# An antibody Fv against the NrdR ATP-cone domain

The starting design is an antibody Fv that sits across helices and an adjoining loop of the ATP-cone domain of NrdR, a transcriptional repressor from Rhodopseudomonas palustris. All structures and binding outcomes here are computed predictions, not measurements.

Target: LTVIKRNGRRVPFDRDKLVRSVQISLRKRPVEPEKVEKMVSAIVRELESAGEAEISSEAIGEIVMEHLRKLDDVAYVRFASVYRNFREAKD

Starting design: VH: QVQLQESGAGLVKPSETLSLTCGVAGGSISRYTWSWIRQPPGKGLEWIGEIFFSRFTNYNPSLKSRVTISVDTSKSQFSLKLSSVTAADTAVYYCAREDRSIVSLYGFSYWGQGTLVTVSS VL: DIQMTQSPSILSASVGDRVTITCRASQSVSFLLAWYQQKPGKAPTLVIYDATYVQSGVPSRFSGTESGTEFTLTISSLQPDDFATYYCQQDDSVPDTFGQGTKLEIK

Predicted complex (target, then binder):
Amino acid sequence: LTVIKRNGRRVPFDRDKLVRSVQISLRKRPVEPEKVEKMVSAIVRELESAGEAEISSEAIGEIVMEHLRKLDDVAYVRFASVYRNFREAKD
Amino acid sequence: QVQLQESGAGLVKPSETLSLTCGVAGGSISRYTWSWIRQPPGKGLEWIGEIFFSRFTNYNPSLKSRVTISVDTSKSQFSLKLSSVTAADTAVYYCAREDRSIVSLYGFSYWGQGTLVTVSS
Amino acid sequence: DIQMTQSPSILSASVGDRVTITCRASQSVSFLLAWYQQKPGKAPTLVIYDATYVQSGVPSRFSGTESGTEFTLTISSLQPDDFATYYCQQDDSVPDTFGQGTKLEIK
Repeated sequence: LTVIKRNGRRVPFDRDKLVRSVQISLRKRPVEPEKVEKMVSAIVRELESAGEAEISSEAIGEIVMEHLRKLDDVAYVRFASVYRNFREAKD
Repeated sequence: QVQLQESGAGLVKPSETLSLTCGVAGGSISRYTWSWIRQPPGKGLEWIGEIFFSRFTNYNPSLKSRVTISVDTSKSQFSLKLSSVTAADTAVYYCAREDRSIVSLYGFSYWGQGTLVTVSS
Repeated sequence: DIQMTQSPSILSASVGDRVTITCRASQSVSFLLAWYQQKPGKAPTLVIYDATYVQSGVPSRFSGTESGTEFTLTISSLQPDDFATYYCQQDDSVPDTFGQGTKLEIK
């Protein structure tokens, strides 16, 4: 699976980077580690089941945000503030 | 470059409220975690708390009944109030910014120079 | 609270030595560990983030390792500028906690 970055560069999908980004967003939140691992695994399965050889980093970010919103709303806001620049009063 | 500067009274009477402001120059106050950390003279570092720009706070449980951290985005400042102080609250107080990327947490990359607050009659 | 225990508390060494400072967490903090250097009268400065990554502007002689709940900071060839106090810090759980510090002094 190849990831297309916003600058157009192509890099291989790196599960460890996904895990790190999720862990940073969930730090200091009362979420069990096994739930985090299940979420990462579910995201990876979702990406693989699409059957595409390439995916944008933007699409991966959208998938991560969708899963975080279901798991912990503070973690969702933390991730979104870096990813979508969520800093206005809207949310 | 981003610069942080603590300001406030350096002497506070016992039982009163310690009040400090951190001015943020050369950058936006948005999207960052802003922290207060203190160091009693000759001792180690103690985390006081953080504010996720103007939304969520986490406070050290040992202090949380006495601590308020807030942000004033129009002035590019965040502040600390610590109520009911005693001599044990005498310390150098630092403000700091915690940076992150999608995949990294950079720790406290920017610190103020620190300001000594003495609690004494 | 997660207790961060540093060893040694004081380390005497000579220029050119390889030194290692250890930090042990009382429970898992994942990779969310940083190392700071502090010189007298100054604010701490970041050396290592995410347990193993060297901060921009920090000499390559500094490195960090992670194994379970044990973290190390290593200086491969000690320079005069490296004599300072070092703190580890976890940022995984509230409250953030620092190790008690390791003072690195000239022998």

Binder residues carry H: or L: for the heavy or light chain, and target residues have no prefix. Numbering is sequential along each chain.

CDR-H3 lies against I24, F79, V82 and Y83, CDR-H2 against V74 and V77, and CDR-L1 against R20, Q23, I24 and R27. Acidic side chains from both chains surround the target loop residues R27 and K28.

## H:I102L

H:I102L improves predicted binding over the start and becomes the current lead. This CDR-H3 residue keeps its contacts with F79, V82 and Y83 and adds a backbone hydrogen bond to S21, while L:D91 gains one to R27. Moving the side-chain branch away from the backbone may let the loop settle better.

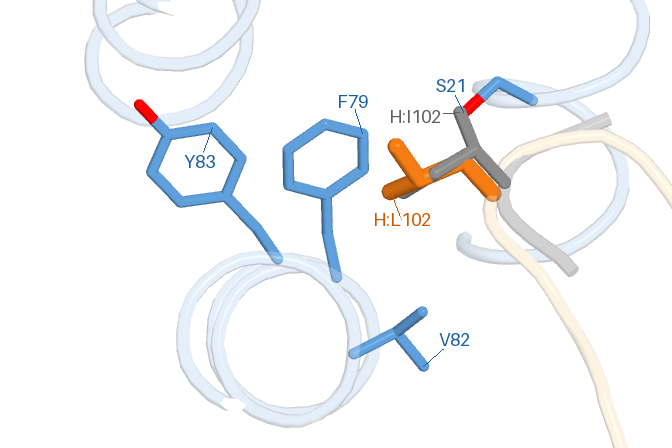
H:I102L beside S21, F79, V82 and Y83, with the old side chain gray, the new one orange and target residues blue. In every panel, a dashed line is a polar contact in that particular model; the text goes by what most predictions agree on, which may be fewer bonds.

## H:L105P

Predicted binding under H:L105P is severely impaired. The CDR-H3 leucine rests on I24 and R27, whereas the proline design has no reliable placement. Proline shortens the side chain's reach and constrains the backbone, and either could matter.

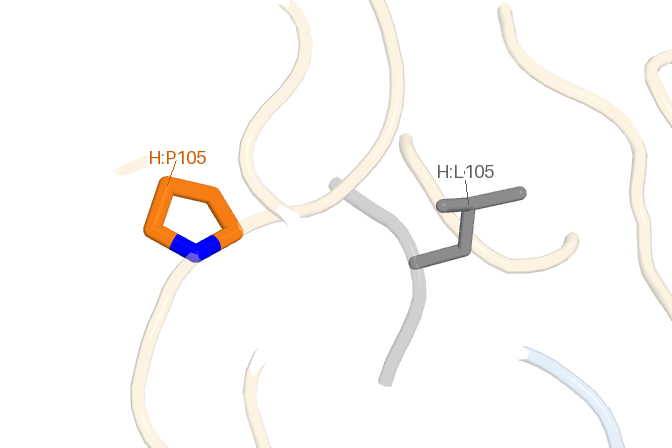
H:L105P, with the old binder overlaid on the new pose and no target residue near enough to draw.

## H:F56V

H:F56V is a large loss for modelled binding. The CDR-H2 phenylalanine covers V74, and with valine the binding mode becomes uncertain. Valine is also hydrophobic, but probably too short to replace the ring.

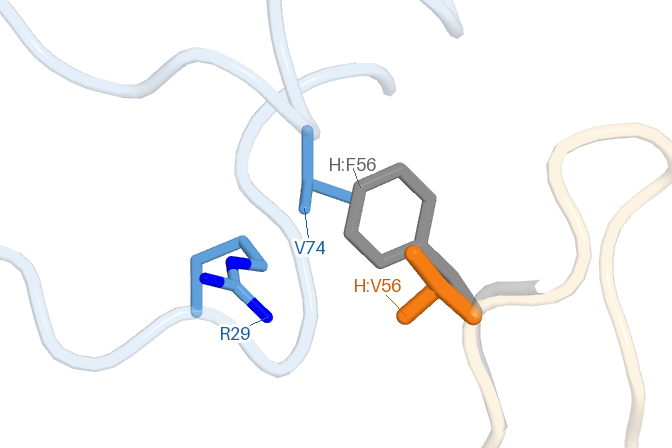
H:F56V with R29 and V74.

## H:S104W/L:L32Y

H:S104W/L:L32Y is expected to make the Fv a far weaker binder than the current lead. Beforehand, H:S104 in CDR-H3 grazes R20 and I24, and L:L32 in CDR-L1 leans on R27. No dependable complex emerges afterwards. Added bulk may crowd the interface, though neither substitution can be singled out.

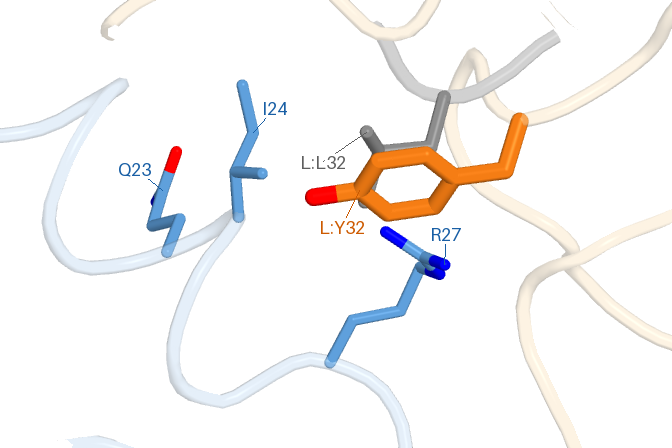
L:L32Y with Q23, I24 and R27.

## H:V103L

In the H:V103L design, the computed interaction is greatly weakened. The CDR-H3 valine touches K17 and makes a backbone hydrogen bond to R20. Leucine leaves the Fv without a trustworthy position, and the contacts do not explain why so modest a change costs so much.

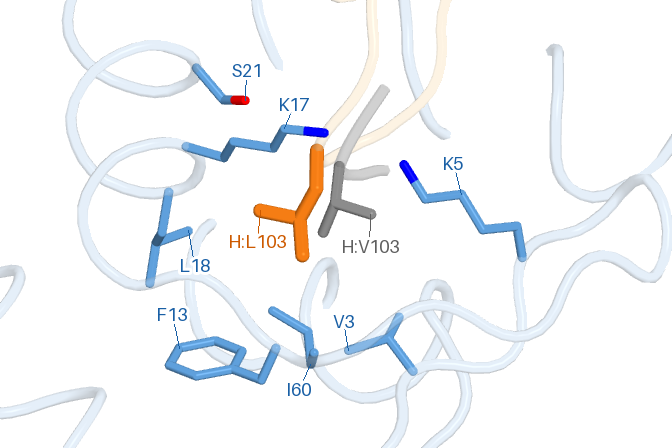
H:V103L, with the old binder overlaid on the new pose, near F13, K17, L18 and S21.

## L:F31E

L:F31E sharply weakens predicted binding. The CDR-L1 ring spreads over R20, Q23 and I24, and the glutamate design cannot be placed with confidence. Although a carboxylate could pair with R20, this patch seems to need a broad nonpolar face.

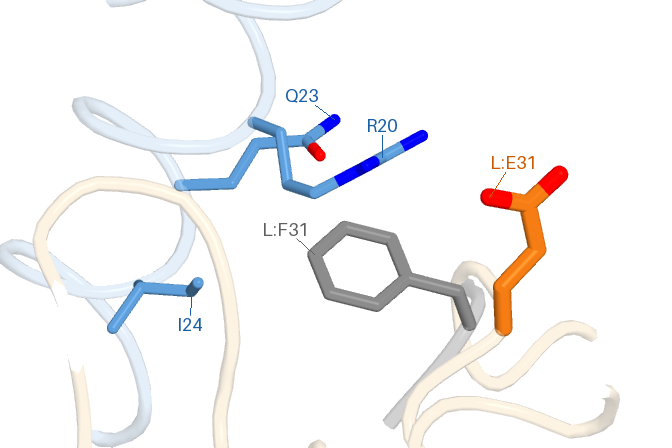
L:F31E with R20, Q23 and I24.

## L:D96W

Modelled binding under L:D96W is badly impaired. The CDR-L3 aspartate forms a salt bridge with K28, and tryptophan yields no well-defined complex. Charge and size change together, but a bulky indole may simply not fit here.

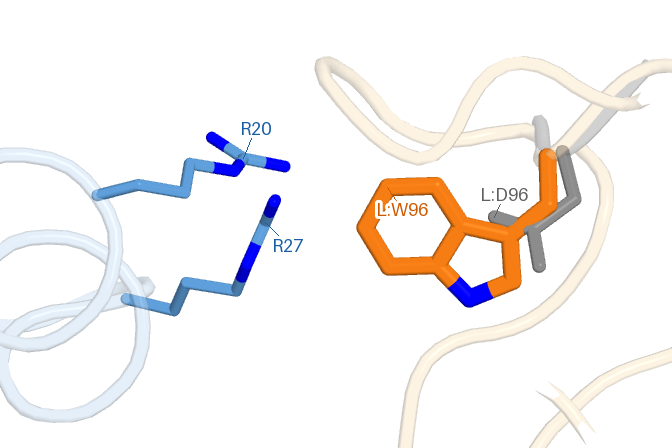
L:D96W, with the old binder overlaid on the new pose, near R20 and R27.

## L:F31H/L:D92S

L:F31H/L:D92S is a heavy loss for predicted binding. It replaces the ring over R20, Q23 and I24 and the CDR-L3 residue whose backbone bonds to that of K28, leaving the geometry uncertain. Serine could keep a backbone bond, so the polar histidine is the likelier cause, though the pair cannot settle it.

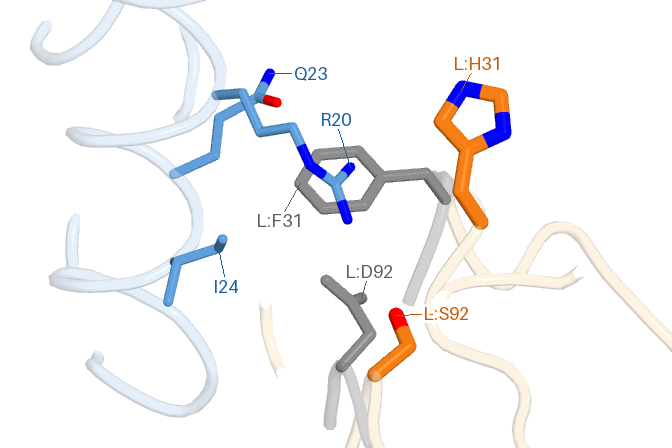
L:F31H/L:D92S with R20, Q23 and I24.

## H:N58S

H:N58S is predicted to make the Fv a stronger binder, and it is carried forward. The CDR-H2 asparagine only brushes K28 and R78, and serine makes no lasting contact. Nearby, H:E50 gains a salt bridge to R78, and H:F53 and H:F56 reach V77, although L:D91 loses its backbone bond to R27. The smaller residue may let CDR-H2 approach the helix more closely.

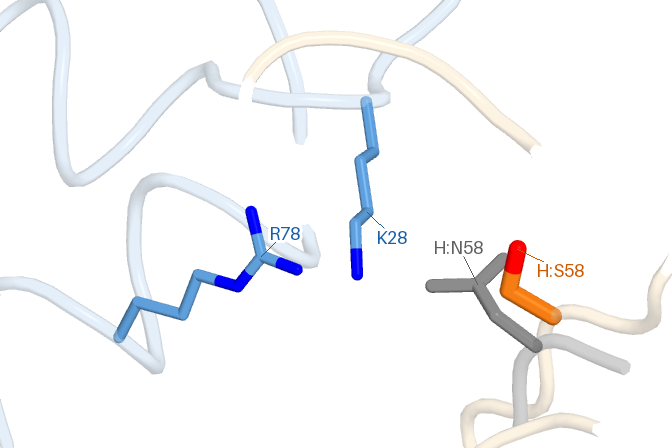
H:N58S with K28 and R78.

## H:E50S/H:F52Y

In the H:E50S/H:F52Y design, the modelled interaction is much weaker than in the current lead. Within CDR-H2, serine gives up the salt bridges to K28 and R78, and tyrosine trades packing against V77 and R78 for a hydrogen bond to R78. H:F53 picks up R78 and S81, while H:V103 leaves K17. Lost charge pairing, lost packing or both could be responsible.

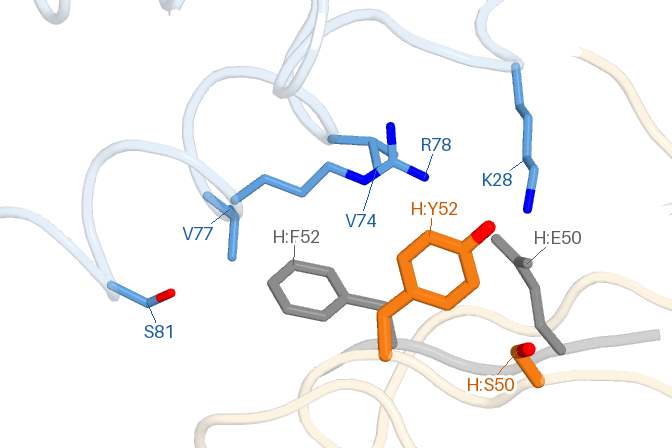
H:E50S/H:F52Y with K28, V74, V77, R78 and S81.

## H:L102Q/H:L105Y

H:L102Q/H:L105Y weakens computed binding. Glutamine keeps S21, V82 and Y83 but loses the leucine's contacts with F79 and F86, while tyrosine still covers I24 and R27. H:R100 shifts its hydrogen bonding from S25 to R78 and S81, and H:R31 leaves N85. An amide probably suits the aromatic patch poorly, but its effect is not isolated.

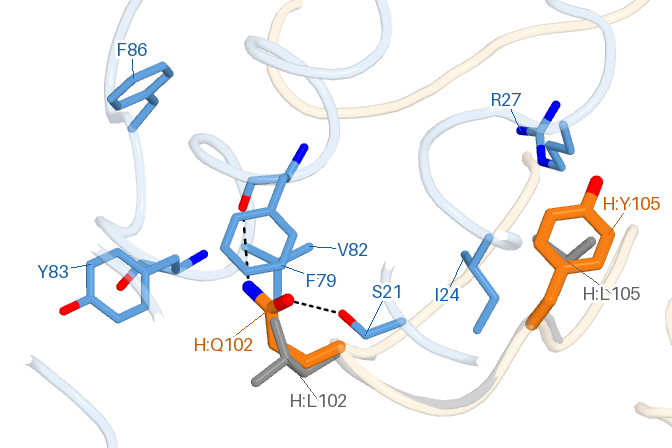
H:L102Q/H:L105Y with S21, I24, R27, F79, V82, Y83 and F86.

## H:F56L/L:S93R

Predicted binding under H:F56L/L:S93R is impaired. Leucine only skims V74 and V77, where phenylalanine sits firmly, and the CDR-L3 position stays at the fringe of K28 as serine or arginine. Losing the ring is the likelier cause, in keeping with H:F56V, though an extra positive charge near K28 could contribute.

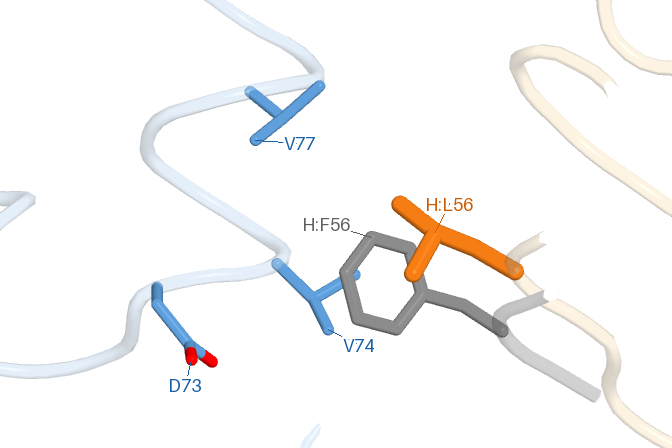
H:F56L with D73, V74 and V77.

## L:D96S

L:D96S is about neutral for modelled binding, so the current lead stands. The salt bridge to K28 gives way to a glancing contact, perhaps tolerated because H:E50 and L:D91 also pair with that lysine. This suggests that tryptophan's problem here is bulk rather than lost charge.

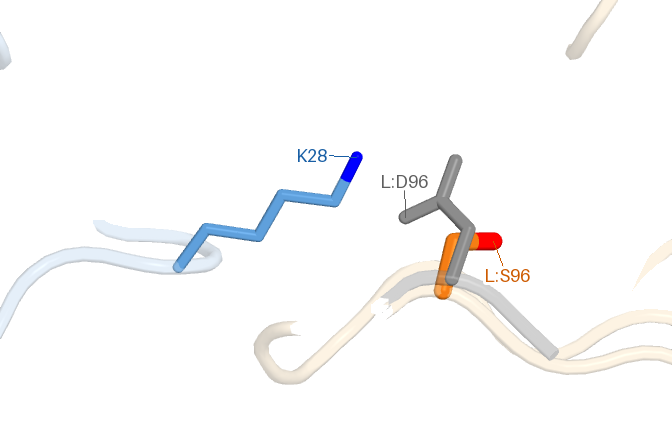
L:D96S with K28.

## H:R100Q/L:D96S

H:R100Q/L:D96S is expected to make the Fv bind more tightly, and both substitutions enter the current lead. The CDR-H3 glutamine keeps the packing against I24 and V82 and hydrogen-bonds to R27 instead of S25. L:S96 lets go of K28, while L:D91 adds packing there. Since L:D96S alone is neutral, the gain points to H:R100Q, at least in this background. Removing a positive charge near R27 and R78 plausibly eases repulsion.

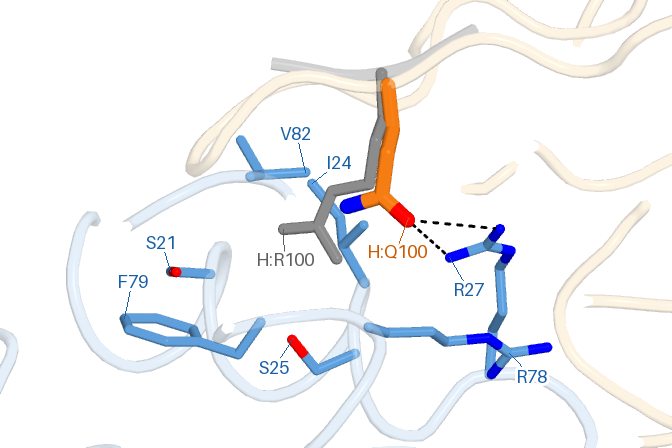
H:R100Q with I24, S25, R27, R78 and V82.

## H:T33W/H:L102Y

In the H:T33W/H:L102Y design, the predicted interaction is weakened. The CDR-H1 threonine hardly reaches R27, whereas tryptophan lies against V74 and R78. Tyrosine, however, keeps only Y83, giving up S21, F79 and V82. H:Q100 and H:L105 also leave I24, and H:E50 loses R78. Either large ring could be pushing its neighbours off the target.

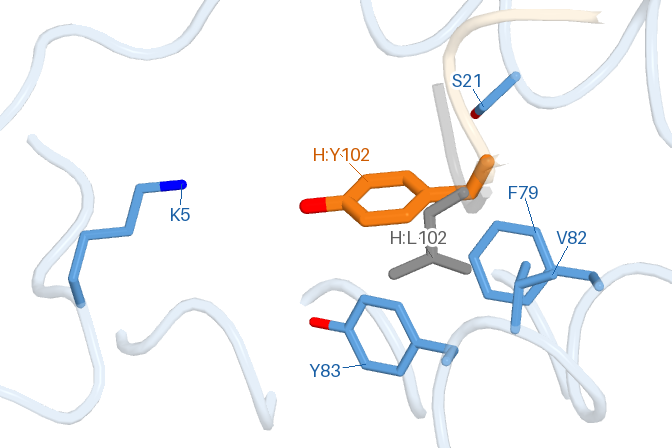
H:L102Y with K5, S21, F79, V82 and Y83.

## H:S104V

H:S104V has essentially no effect on computed binding and is not kept. Serine and valine both merely graze I24, and H:V103 loses its backbone bond to R20 at no evident cost. The position seems to tolerate a small side chain, polar or not.

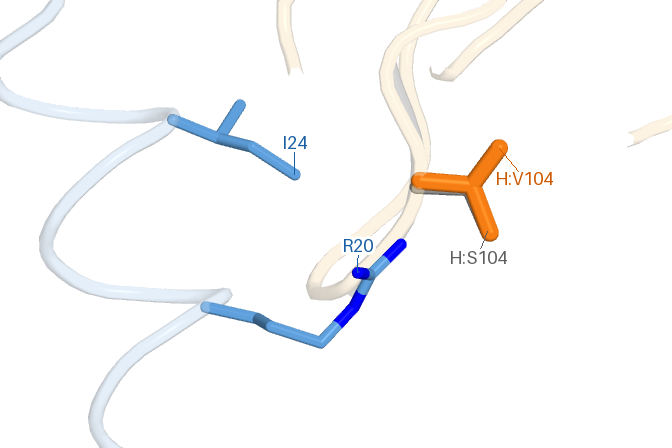
H:S104V with R20 and I24.

## H:V103D

Predicted binding under H:V103D is preserved, leaving the current lead unchanged. Aspartate retains the backbone bond to R20 and adds packing and a salt bridge with K17, while H:F53 reaches E88 and A89. The new ion pair may only repay the cost of stripping water from its charges.

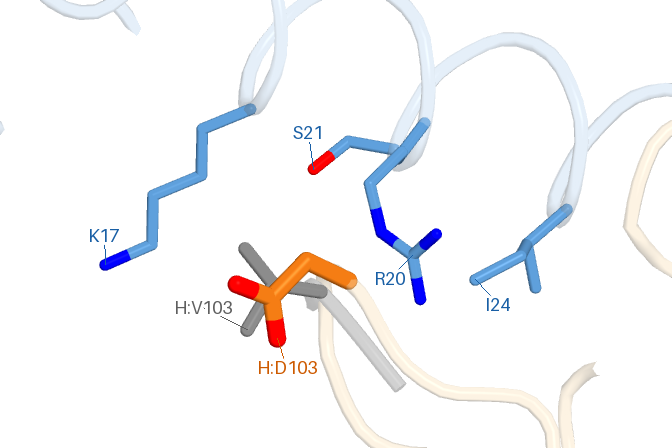
H:V103D with K17, R20, S21 and I24.

## H:T33D

H:T33D is roughly neutral for modelled binding and is not carried forward. A marginal contact with R27 becomes salt bridges to R27 and R78, and H:E98 gains one to K28. These basic residues already have acidic partners, which may be why another adds little.

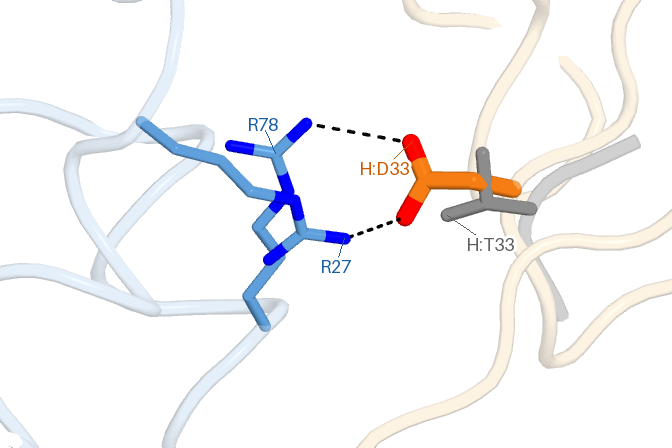
H:T33D with R27 and R78.

## H:N58S/H:R100Q/H:I102L/L:D96S

The best design of the series carries H:N58S/H:R100Q/H:I102L/L:D96S. It is predicted to bind far better than the start, with a confidently modelled interface.

Final design: VH: QVQLQESGAGLVKPSETLSLTCGVAGGSISRYTWSWIRQPPGKGLEWIGEIFFSRFTSYNPSLKSRVTISVDTSKSQFSLKLSSVTAADTAVYYCAREDQSLVSLYGFSYWGQGTLVTVSS VL: DIQMTQSPSILSASVGDRVTITCRASQSVSFLLAWYQQKPGKAPTLVIYDATYVQSGVPSRFSGTESGTEFTLTISSLQPDDFATYYCQQDDSVPSTFGQGTKLEIK

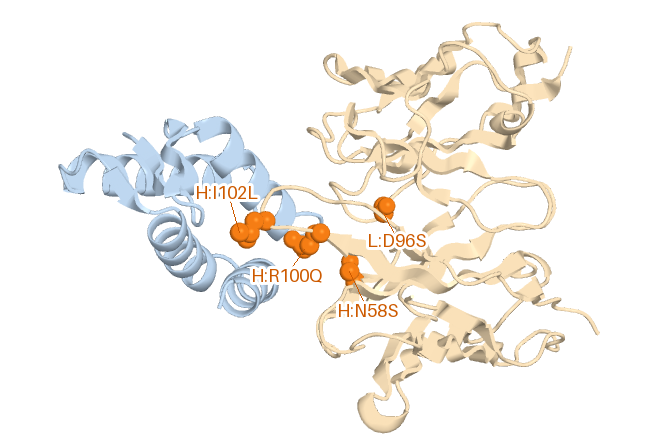
The whole final complex, with the target pale blue, the binder pale orange and side chains that differ from the start as orange spheres.

The predictions favor well-fitted nonpolar side chains on the target's helices: leucine at H:102 against F79, V82 and Y83, leucine at H:105 against I24 and R27, phenylalanine at H:56 over V74 and V77, and phenylalanine at L:31 across R20, Q23 and I24.

Around these, the basic residues R20, R27, K28 and R78 are met by H:E50, H:E98, L:D50 and L:D91. In this setting the predictions prefer neutral glutamine to arginine at H:100, and a small serine at H:58. Further salt bridges, from H:33, H:103 or L:96, appear optional.

They disfavor shrinking the ring at H:56, a polar replacement at L:31, proline at H:105, leucine at H:103 and tryptophan at L:96. Paired substitutions also argue, less directly, against removing the H:E50 charge, putting glutamine or tyrosine at H:102, or adding large aromatics at H:104 and L:32.